# Shaping an antibody against a SarA/Rot regulator

The target is a SarA/Rot family transcriptional regulator from the Terrabacteria group.

Target sequence: MNLETFFEFKKITKTVDKEIQTEMEVSDEEVTVMHYLYHRNGEAVPIKQVVEETGLKYSVANRAINKMYVNQKISKERKLEDQRTVYIGMNSQQLEDAWLVMETIEEKINGIDLN

Starting antibody Fv, with heavy (H:) and light (L:) chains: VH: EVQLQESGPSLVKPSQTLSLTCSVTGDSVSRGFWSWIRKFPGNKLEYMGYIYGEGGTNYHPSLKSRISITRDTSKNQYYLQLNSVTTEDTATYYCARLNGEYWGQGTSVTVSS VL: DIVLTQSPATLSVTPGDSVSLSCRASQSVNNWLHWYQQKSHESPRLLIKYADELMSGIPSRFSGSGSGTDFTLSINSVETEDFGMYFCQQVNYDPLTFGGGTKLEIK

The two are predicted to dock like this:
Amino acid sequence: MNLETFFEFKKITKTVDKEIQTEMEVSDEEVTVMHYLYHRNGEAVPIKQVVEETGLKYSVANRAINKMYVNQKISKERKLEDQRTVYIGMNSQQLEDAWLVMETIEEKINGIDLN
Amino acid sequence: EVQLQESGPSLVKPSQTLSLTCSVTGDSVSRGFWSWIRKFPGNKLEYMGYIYGEGGTNYHPSLKSRISITRDTSKNQYYLQLNSVTTEDTATYYCARLNGEYWGQGTSVTVSS
Amino acid sequence: DIVLTQSPATLSVTPGDSVSLSCRASQSVNNWLHWYQQKSHESPRLLIKYADELMSGIPSRFSGSGSGTDFTLSINSVETEDFGMYFCQQVNYDPLTFGGGTKLEIK
Repeated sequence: MNLETFFEFKKITKTVDKEIQTEMEVSDEEVTVMHYLYHRNGEAVPIKQVVEETGLKYSVANRAINKMYVNQKISKERKLEDQRTVYIGMNSQQLEDAWLVMETIEEKINGIDLN
Repeated sequence: EVQLQESGPSLVKPSQTLSLTCSVTGDSVSRGFWSWIRKFPGNKLEYMGYIYGEGGTNYHPSLKSRISITRDTSKNQYYLQLNSVTTEDTATYYCARLNGEYWGQGTSVTVSS
Repeated sequence: DIVLTQSPATLSVTPGDSVSLSCRASQSVNNWLHWYQQKSHESPRLLIKYADELMSGIPSRFSGSGSGTDFTLSINSVETEDFGMYFCQQVNYDPLTFGGGTKLEIK
């Protein structure tokens, strides 16, 4: 990937992020967390694992996670074996709601030529 | 428009495996959340489980030891297998999207000697 | 498992009456409760999601209310096409569970 292609890619991703935020009222950080949890089948994971695996800064990830929790997009729990750690995941309906968001995003991406 | 249709036997003997097919048109079974629900005599509904996009499954805990939900994307179908049936498995079986927007017509299954 | 108790089991009314159907959860499900209608010999039809969000194509005489443990489906001026079974479903906890249903029948 050359420098020109890299900057075109960045421009395209910013355009998609703006469209998603305008139409669906979700940030790109929320979509990043949502995508991560969705592909783990909603299995509960520690917040630190989400930060590590998504590459988001901790403060950014935590802000997105808290907003998603308040909006009931994800669930929080503490496991019997680890009462000090907050785990986040998705139940069946949250998984399906997340899938619908992912599908809408994919339709927008398919409307953009990424050659 | 998404349409679902159940097919399979109407009579199954105790201890055998109940096998049902859901044929889907208007969408692909390779994406989304595809469930099985049953309605017992007396109008009791039970959510049995589902299969979704990556092939993951989620089963009702009481059925987990004997239920299997699978799919065949080339035929655009998904399937229910329920092992070791008893007369208490007599019900109308529905295939449906998890969110409840689309249901099949239902197929009546009797478990009897 | 979350138990949903619907009452009454049967409700006999004349077309034009307004009715309320009750669904009570064994613990809070917030507003994550759906309502379905099932007419004789038909499959269930989603009427209301998330306690009060009326589905597209459902007549405005249907409405939902409640949160936590107590939920109500209201039908303002029942029409002949409304007779059948009504089920609530909670979607806040796995496994997803349904209520026992209310039969709405002509008096």

All structures and binding changes here are computed predictions, unconfirmed by experiment.

## Around the target's S92–W99 helix

Trial 1: What do N to D at position H:99 and N to T at position L:31 do?

Prediction: The variant scores far below the start, our first working design. H:N99 rests against target E96 and hydrogen-bonds to it through its backbone, while L:N31 grazes target Q72 (unprefixed residues are always the target's). The mutant has no reliable pose, but aspartate may repel E96.

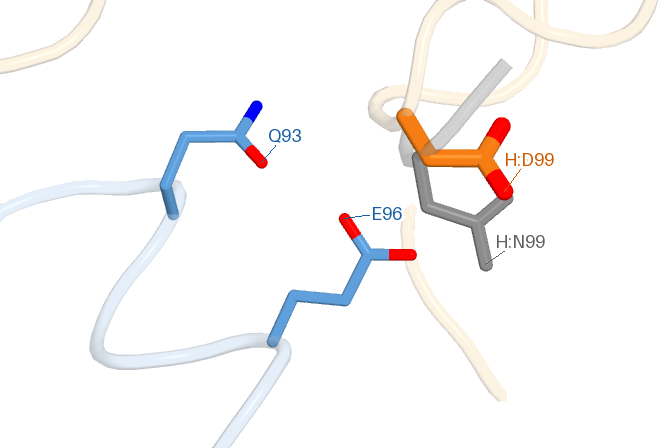
N to D at H:99, with the old side chain gray, the new orange, and target Q93 and E96 blue. The close-ups each come from a single predicted structure, whose polar contacts are dashed; the text goes by what most predictions agree on, which may be fewer bonds.

Trial 2: What about L to F at position H:98 with D to Y at position L:94?

Prediction: The effect is strongly negative. H:L98 lies against S92, Q93 and E96, and L:D94 hydrogen-bonds to the side chain and backbone of S92. Bulky tyrosine might disrupt that arrangement, though the new complex is too uncertain to tell.

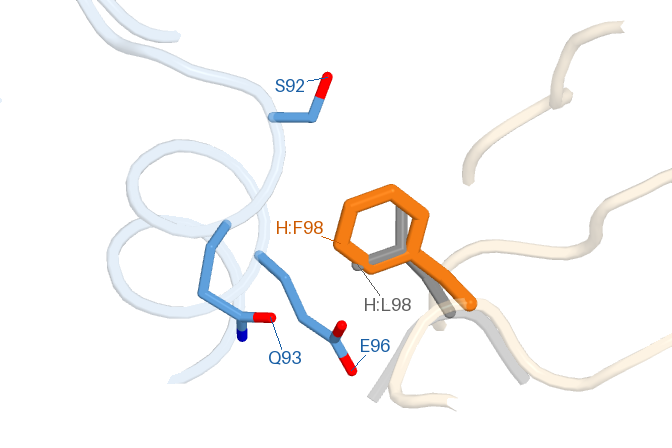
L to F at H:98, beside target S92, Q93 and E96.

Trial 3: How do V to T at position L:91 and D to E at position L:94 fare?

Prediction: They score below the working design. L:V91 originally touches Q93, and the new contacts are unresolved. Glutamate keeps aspartate's charge but may reach too far to bond with S92.

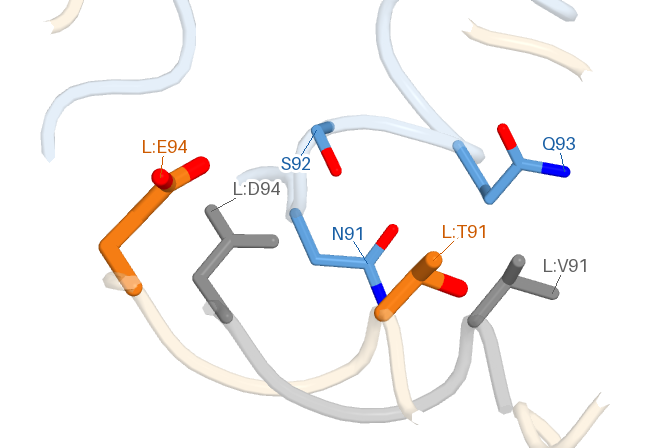
V to T at L:91 and D to E at L:94, with target N91, S92 and Q93.

Trial 4: What follows from F to I at position H:33 and Y to N at position H:52?

Prediction: A large negative effect, with no dependable pose. H:F33 nestles among Y38, L95, E96 and W99, while H:Y52 hydrogen-bonds to N41. Smaller side chains plausibly leave gaps here.

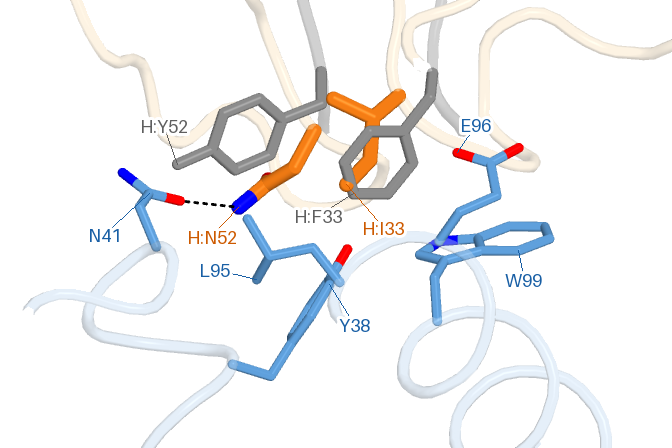
F to I at H:33 and Y to N at H:52, with target Y38, N41 and W99.

Trial 5: What if L to F at position H:98 accompanies V to T at position L:91?

Prediction: This scores far above the start and becomes the working design. H:F98 covers S92, Q93 and E96 as leucine did, perhaps more fully. L:T91, similar in shape to valine, keeps the Q93 contact and adds a hydrogen bond. Meanwhile H:N99 loses its hold on E96, and L:L96 on S92.

Neither mutation earns sole credit. Both previously lost alongside L:94 mutations, which casts suspicion on replacing that aspartate.

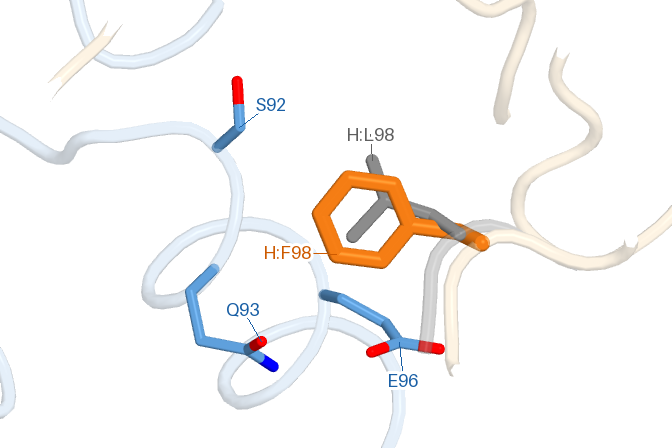
L to F at H:98, against target S92, Q93 and E96.

Trial 6: How does N to D at position H:99 combine with W to F at position L:32?

Prediction: The effect is negative. H:N99 now only brushes E96, and aspartate puts a like charge nearby, suggesting repulsion. The smaller L:F32 ring keeps tryptophan's contacts with Q72 and Q93 but loses Q94.

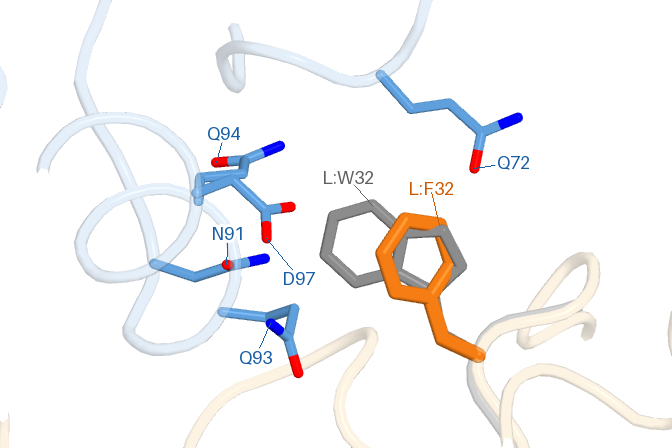
W to F at L:32, near target Q72, Q93 and Q94.

## The N41 and Q72 loops and the helix between

Trial 7: What comes of Y to E at position H:52 and D to L at position L:94?

Prediction: The pair scores far below the working design and cannot be placed reliably. It removes a ring lying against Y38 and N41, and leucine's side chain cannot reproduce the hydrogen bonds to S92. Either loss could matter.

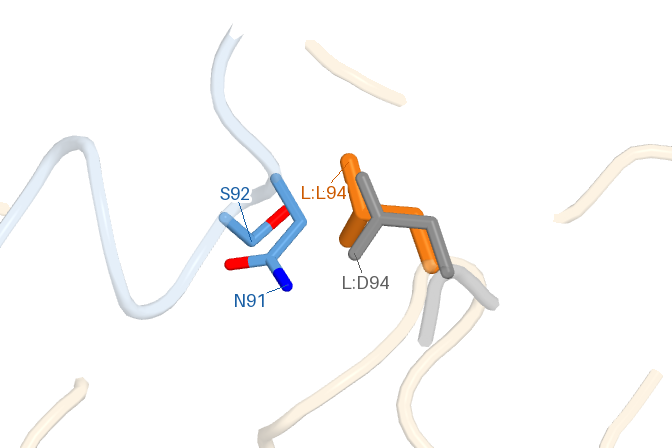
D to L at L:94, overlaid on the earlier pose beside target N91 and S92.

Trial 8: What about G to A at position H:56 and N to T at position L:30?

Prediction: The effect is positive, and both mutations carry forward. L:N30 simply leans on Q72, whereas threonine also hydrogen-bonds to it. H:A56 skims N41, where glycine had no lasting contact. The new bond seems the likelier contributor, though it is not tested alone.

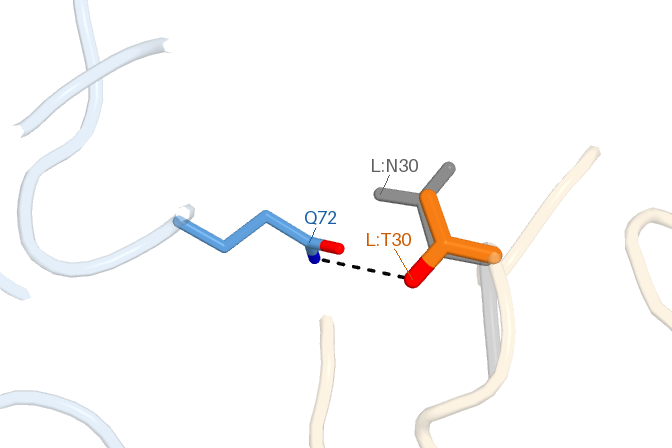
N to T at L:30, beside target Q72.

Trial 9: How do N to Y at position L:31 and L to R at position L:96 fare?

Prediction: They score far below the working design. L:N31 has no steady partner and L:L96 only grazes S92, so lost contacts explain little. Larger residues might crowd the interface, but no trustworthy pose confirms this.

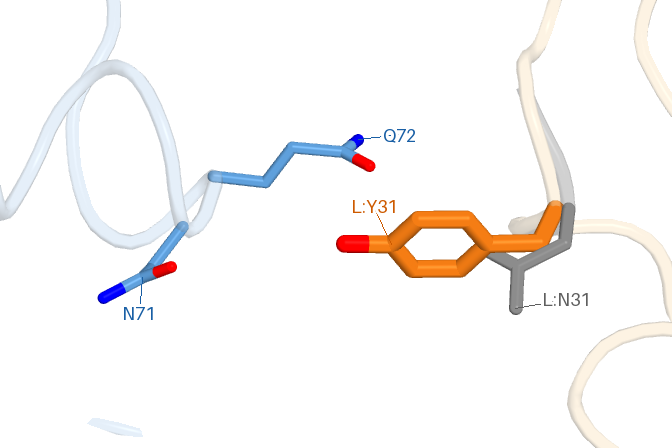
N to Y at L:31, overlaid on the earlier pose near target N71 and Q72.

Trial 10: What happens with F to Y at position H:33 and D to Y at position L:94?

Prediction: The effect is strongly negative, and the placement uncertain. An added hydroxyl may suit H:33's largely hydrophobic surroundings poorly, but losing L:D94's bonds to S92 could be explanation enough.

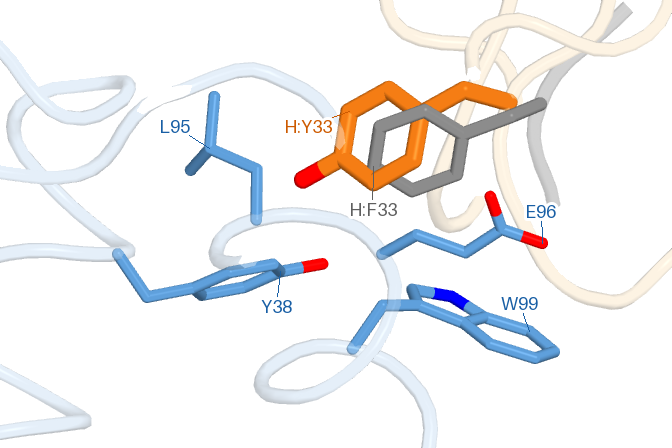
F to Y at H:33, among target Y38, L95, E96 and W99.

Trial 11: Where do F to L at position H:98 and T to L at position L:30 land?

Prediction: They score far below the working design. H:L98 keeps E96 but lets go of S92 and Q93, and L:L30 touches Q72 without hydrogen-bonding. L:L96 settles back against S92, apparently too little to compensate.

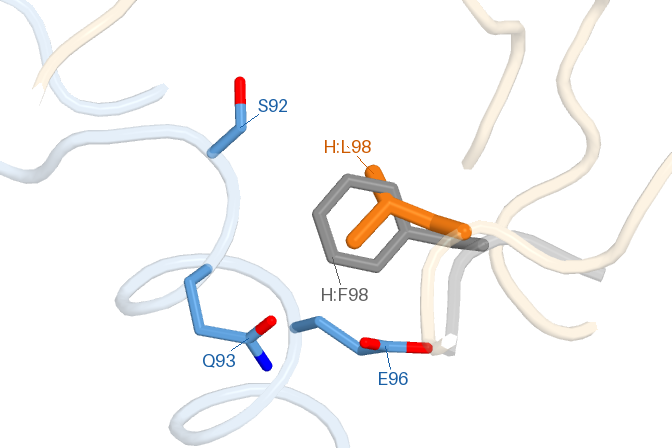
F to L at H:98, with target S92, Q93 and E96.

Trial 12: What do Y to R at position H:52 and A to R at position H:56 bring?

Prediction: The effect is roughly neutral, so the working design stays. H:R52 keeps the N41 hydrogen bond and gains one to Y38, but no longer lies against N41. H:R56 takes up that contact and bonds to the backbone of target H39. The contacts do not explain the lack of gain.

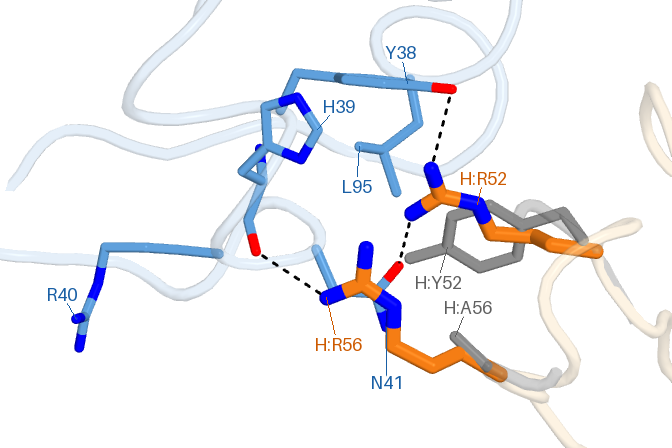
Y to R at H:52 and A to R at H:56, with target Y38, H39 and N41.

## S92 and the polar edges

Trial 13: What about T to N at position L:30 with D to N at position L:94?

Prediction: A large negative effect. L:N30 touches Q72 but loses the hydrogen bond. L:N94 still bonds to the S92 side chain, yet gives up the backbone bond and the close fit against N91 and S92. Aspartate may work because both its carboxylate oxygens accept hydrogen bonds.

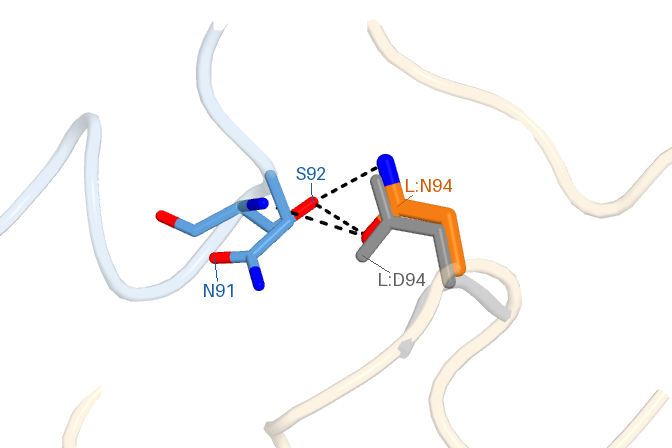
D to N at L:94, beside target N91 and S92.

Trial 14: How do Y to I at position H:50 and N to L at position H:99 compare?

Prediction: They score far below the working design. H:Y50 presses against S92 and hydrogen-bonds to it, while isoleucine hardly reaches. H:99 trades a faint E96 contact for a faint Q93 one. Among other shifts, H:Y52 releases N41 and H:N58 bonds to S92, seemingly an inadequate substitute.

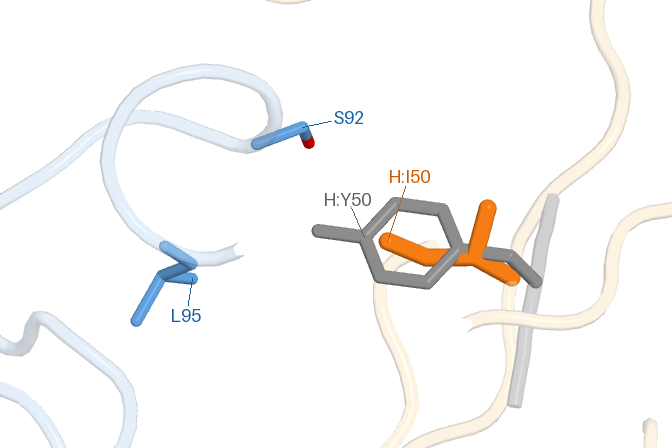
Y to I at H:50, near target S92 and L95.

Trial 15: What results from G to F at position H:53 and T to I at position L:30?

Prediction: The effect is strongly negative. H:F53 meets Y38, which glycine only skimmed, while L:I30 touches Q72 without threonine's hydrogen bond. That loss may matter, but L:W32 gains a bond to Q72 and L:Y50 to Q93, so the contacts leave the size of the drop unexplained.

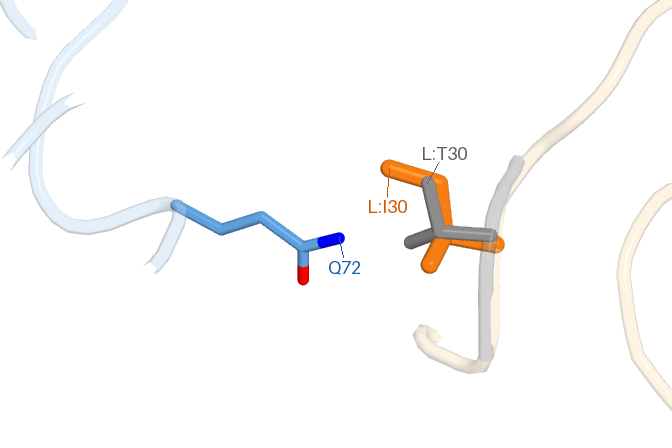
T to I at L:30, beside target Q72.

Trial 16: What about Y to G at position H:50 and D to A at position L:94?

Prediction: The variant scores far below the working design, with no credible pose. Both original side chains hydrogen-bond to S92, so trimming them probably removes an anchor.

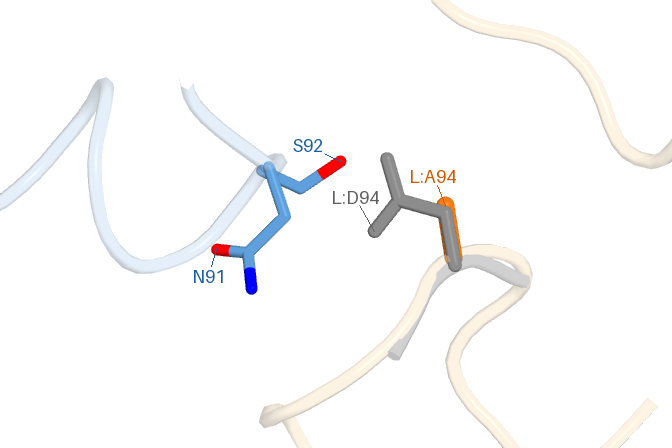
D to A at L:94, overlaid on the earlier pose with target N91 and S92.

Trial 17: What if Y to R at position H:52 comes with E to D at position H:54?

Prediction: This scores above the working design and replaces it. Like tyrosine, H:R52 lies against Y38 and bonds to N41, but it also hydrogen-bonds to Y38's side chain and backbone. H:D54 brushes Y38, where glutamate had no stable contact. H:N58 and the H:T57 backbone gain bonds to N41.

Arginine's long reach and hydrogen-bond donors probably suit this edge, though trial 12 suggests its neighbors matter.

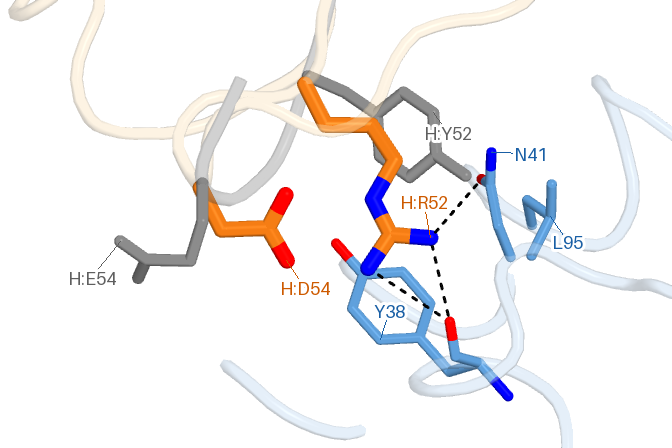
Y to R at H:52 and E to D at H:54, with target Y38, N41 and L95.

Trial 18: How do W to Y at position L:32 and D to V at position L:94 fare?

Prediction: The effect is negative. L:Y32 keeps Q93 and Q94 and swaps its packing against Q72 for a bond to that residue's backbone. L:H34 and L:Y50 gain bonds to Q93 and D97, respectively. But L:V94 scarcely reaches S92 and L:T30 loosens against Q72, which probably outweighs those gains.

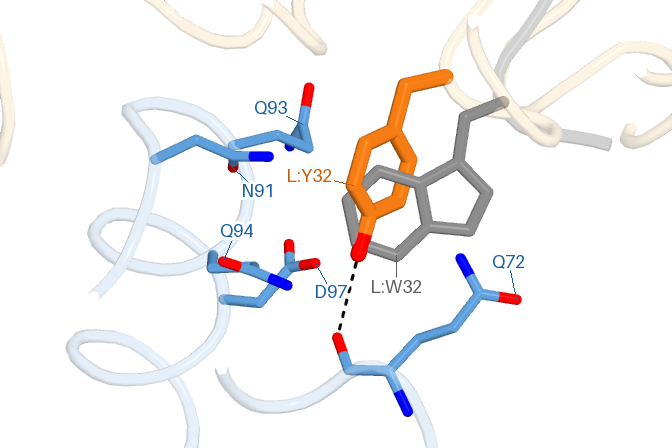
W to Y at L:32, near target Q72, Q93 and Q94.

## The whole interface

The best design comes from trial 17, includes the mutations of trials 5 and 8, and scores far above the start.

Final sequence: VH: EVQLQESGPSLVKPSQTLSLTCSVTGDSVSRGFWSWIRKFPGNKLEYMGYIRGDGATNYHPSLKSRISITRDTSKNQYYLQLNSVTTEDTATYYCARFNGEYWGQGTSVTVSS VL: DIVLTQSPATLSVTPGDSVSLSCRASQSVTNWLHWYQQKSHESPRLLIKYADELMSGIPSRFSGSGSGTDFTLSINSVETEDFGMYFCQQTNYDPLTFGGGTKLEIK

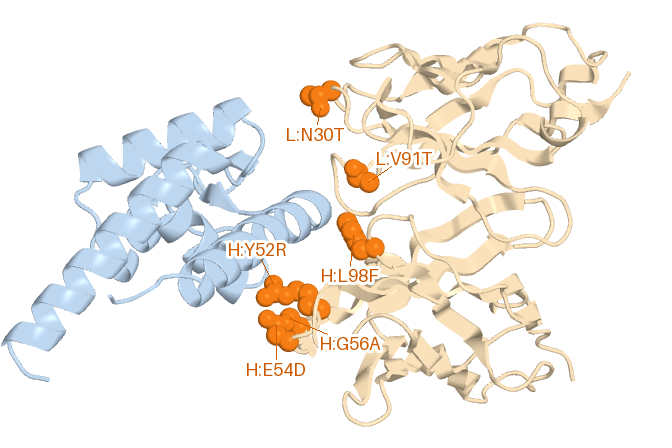
The final complex, with the target pale blue, the binder pale orange, and side chains changed from the start as orange spheres.

The predictions favor aromatic rings along the helix: H:F33 in the patch around L95 and W99, H:F98 over S92, Q93 and E96, and L:W32 by Q93 and Q94. H:R31, never mutated, adds a salt bridge to E103.

Around these, they favor well-placed polar groups: L:D94 and H:Y50 at S92, small hydroxyl-bearing L:T91 at Q93 and L:T30 at Q72, and H:R52, accompanied by H:D54, at Y38 and N41.

Because mutations came in pairs, individual preferences remain inferences. With that caution, the predictions argue against replacing L:D94, placing an acid at H:99 near E96, shrinking the rings along the helix, or using purely hydrophobic side chains where S92 and Q72 offer hydrogen bonds.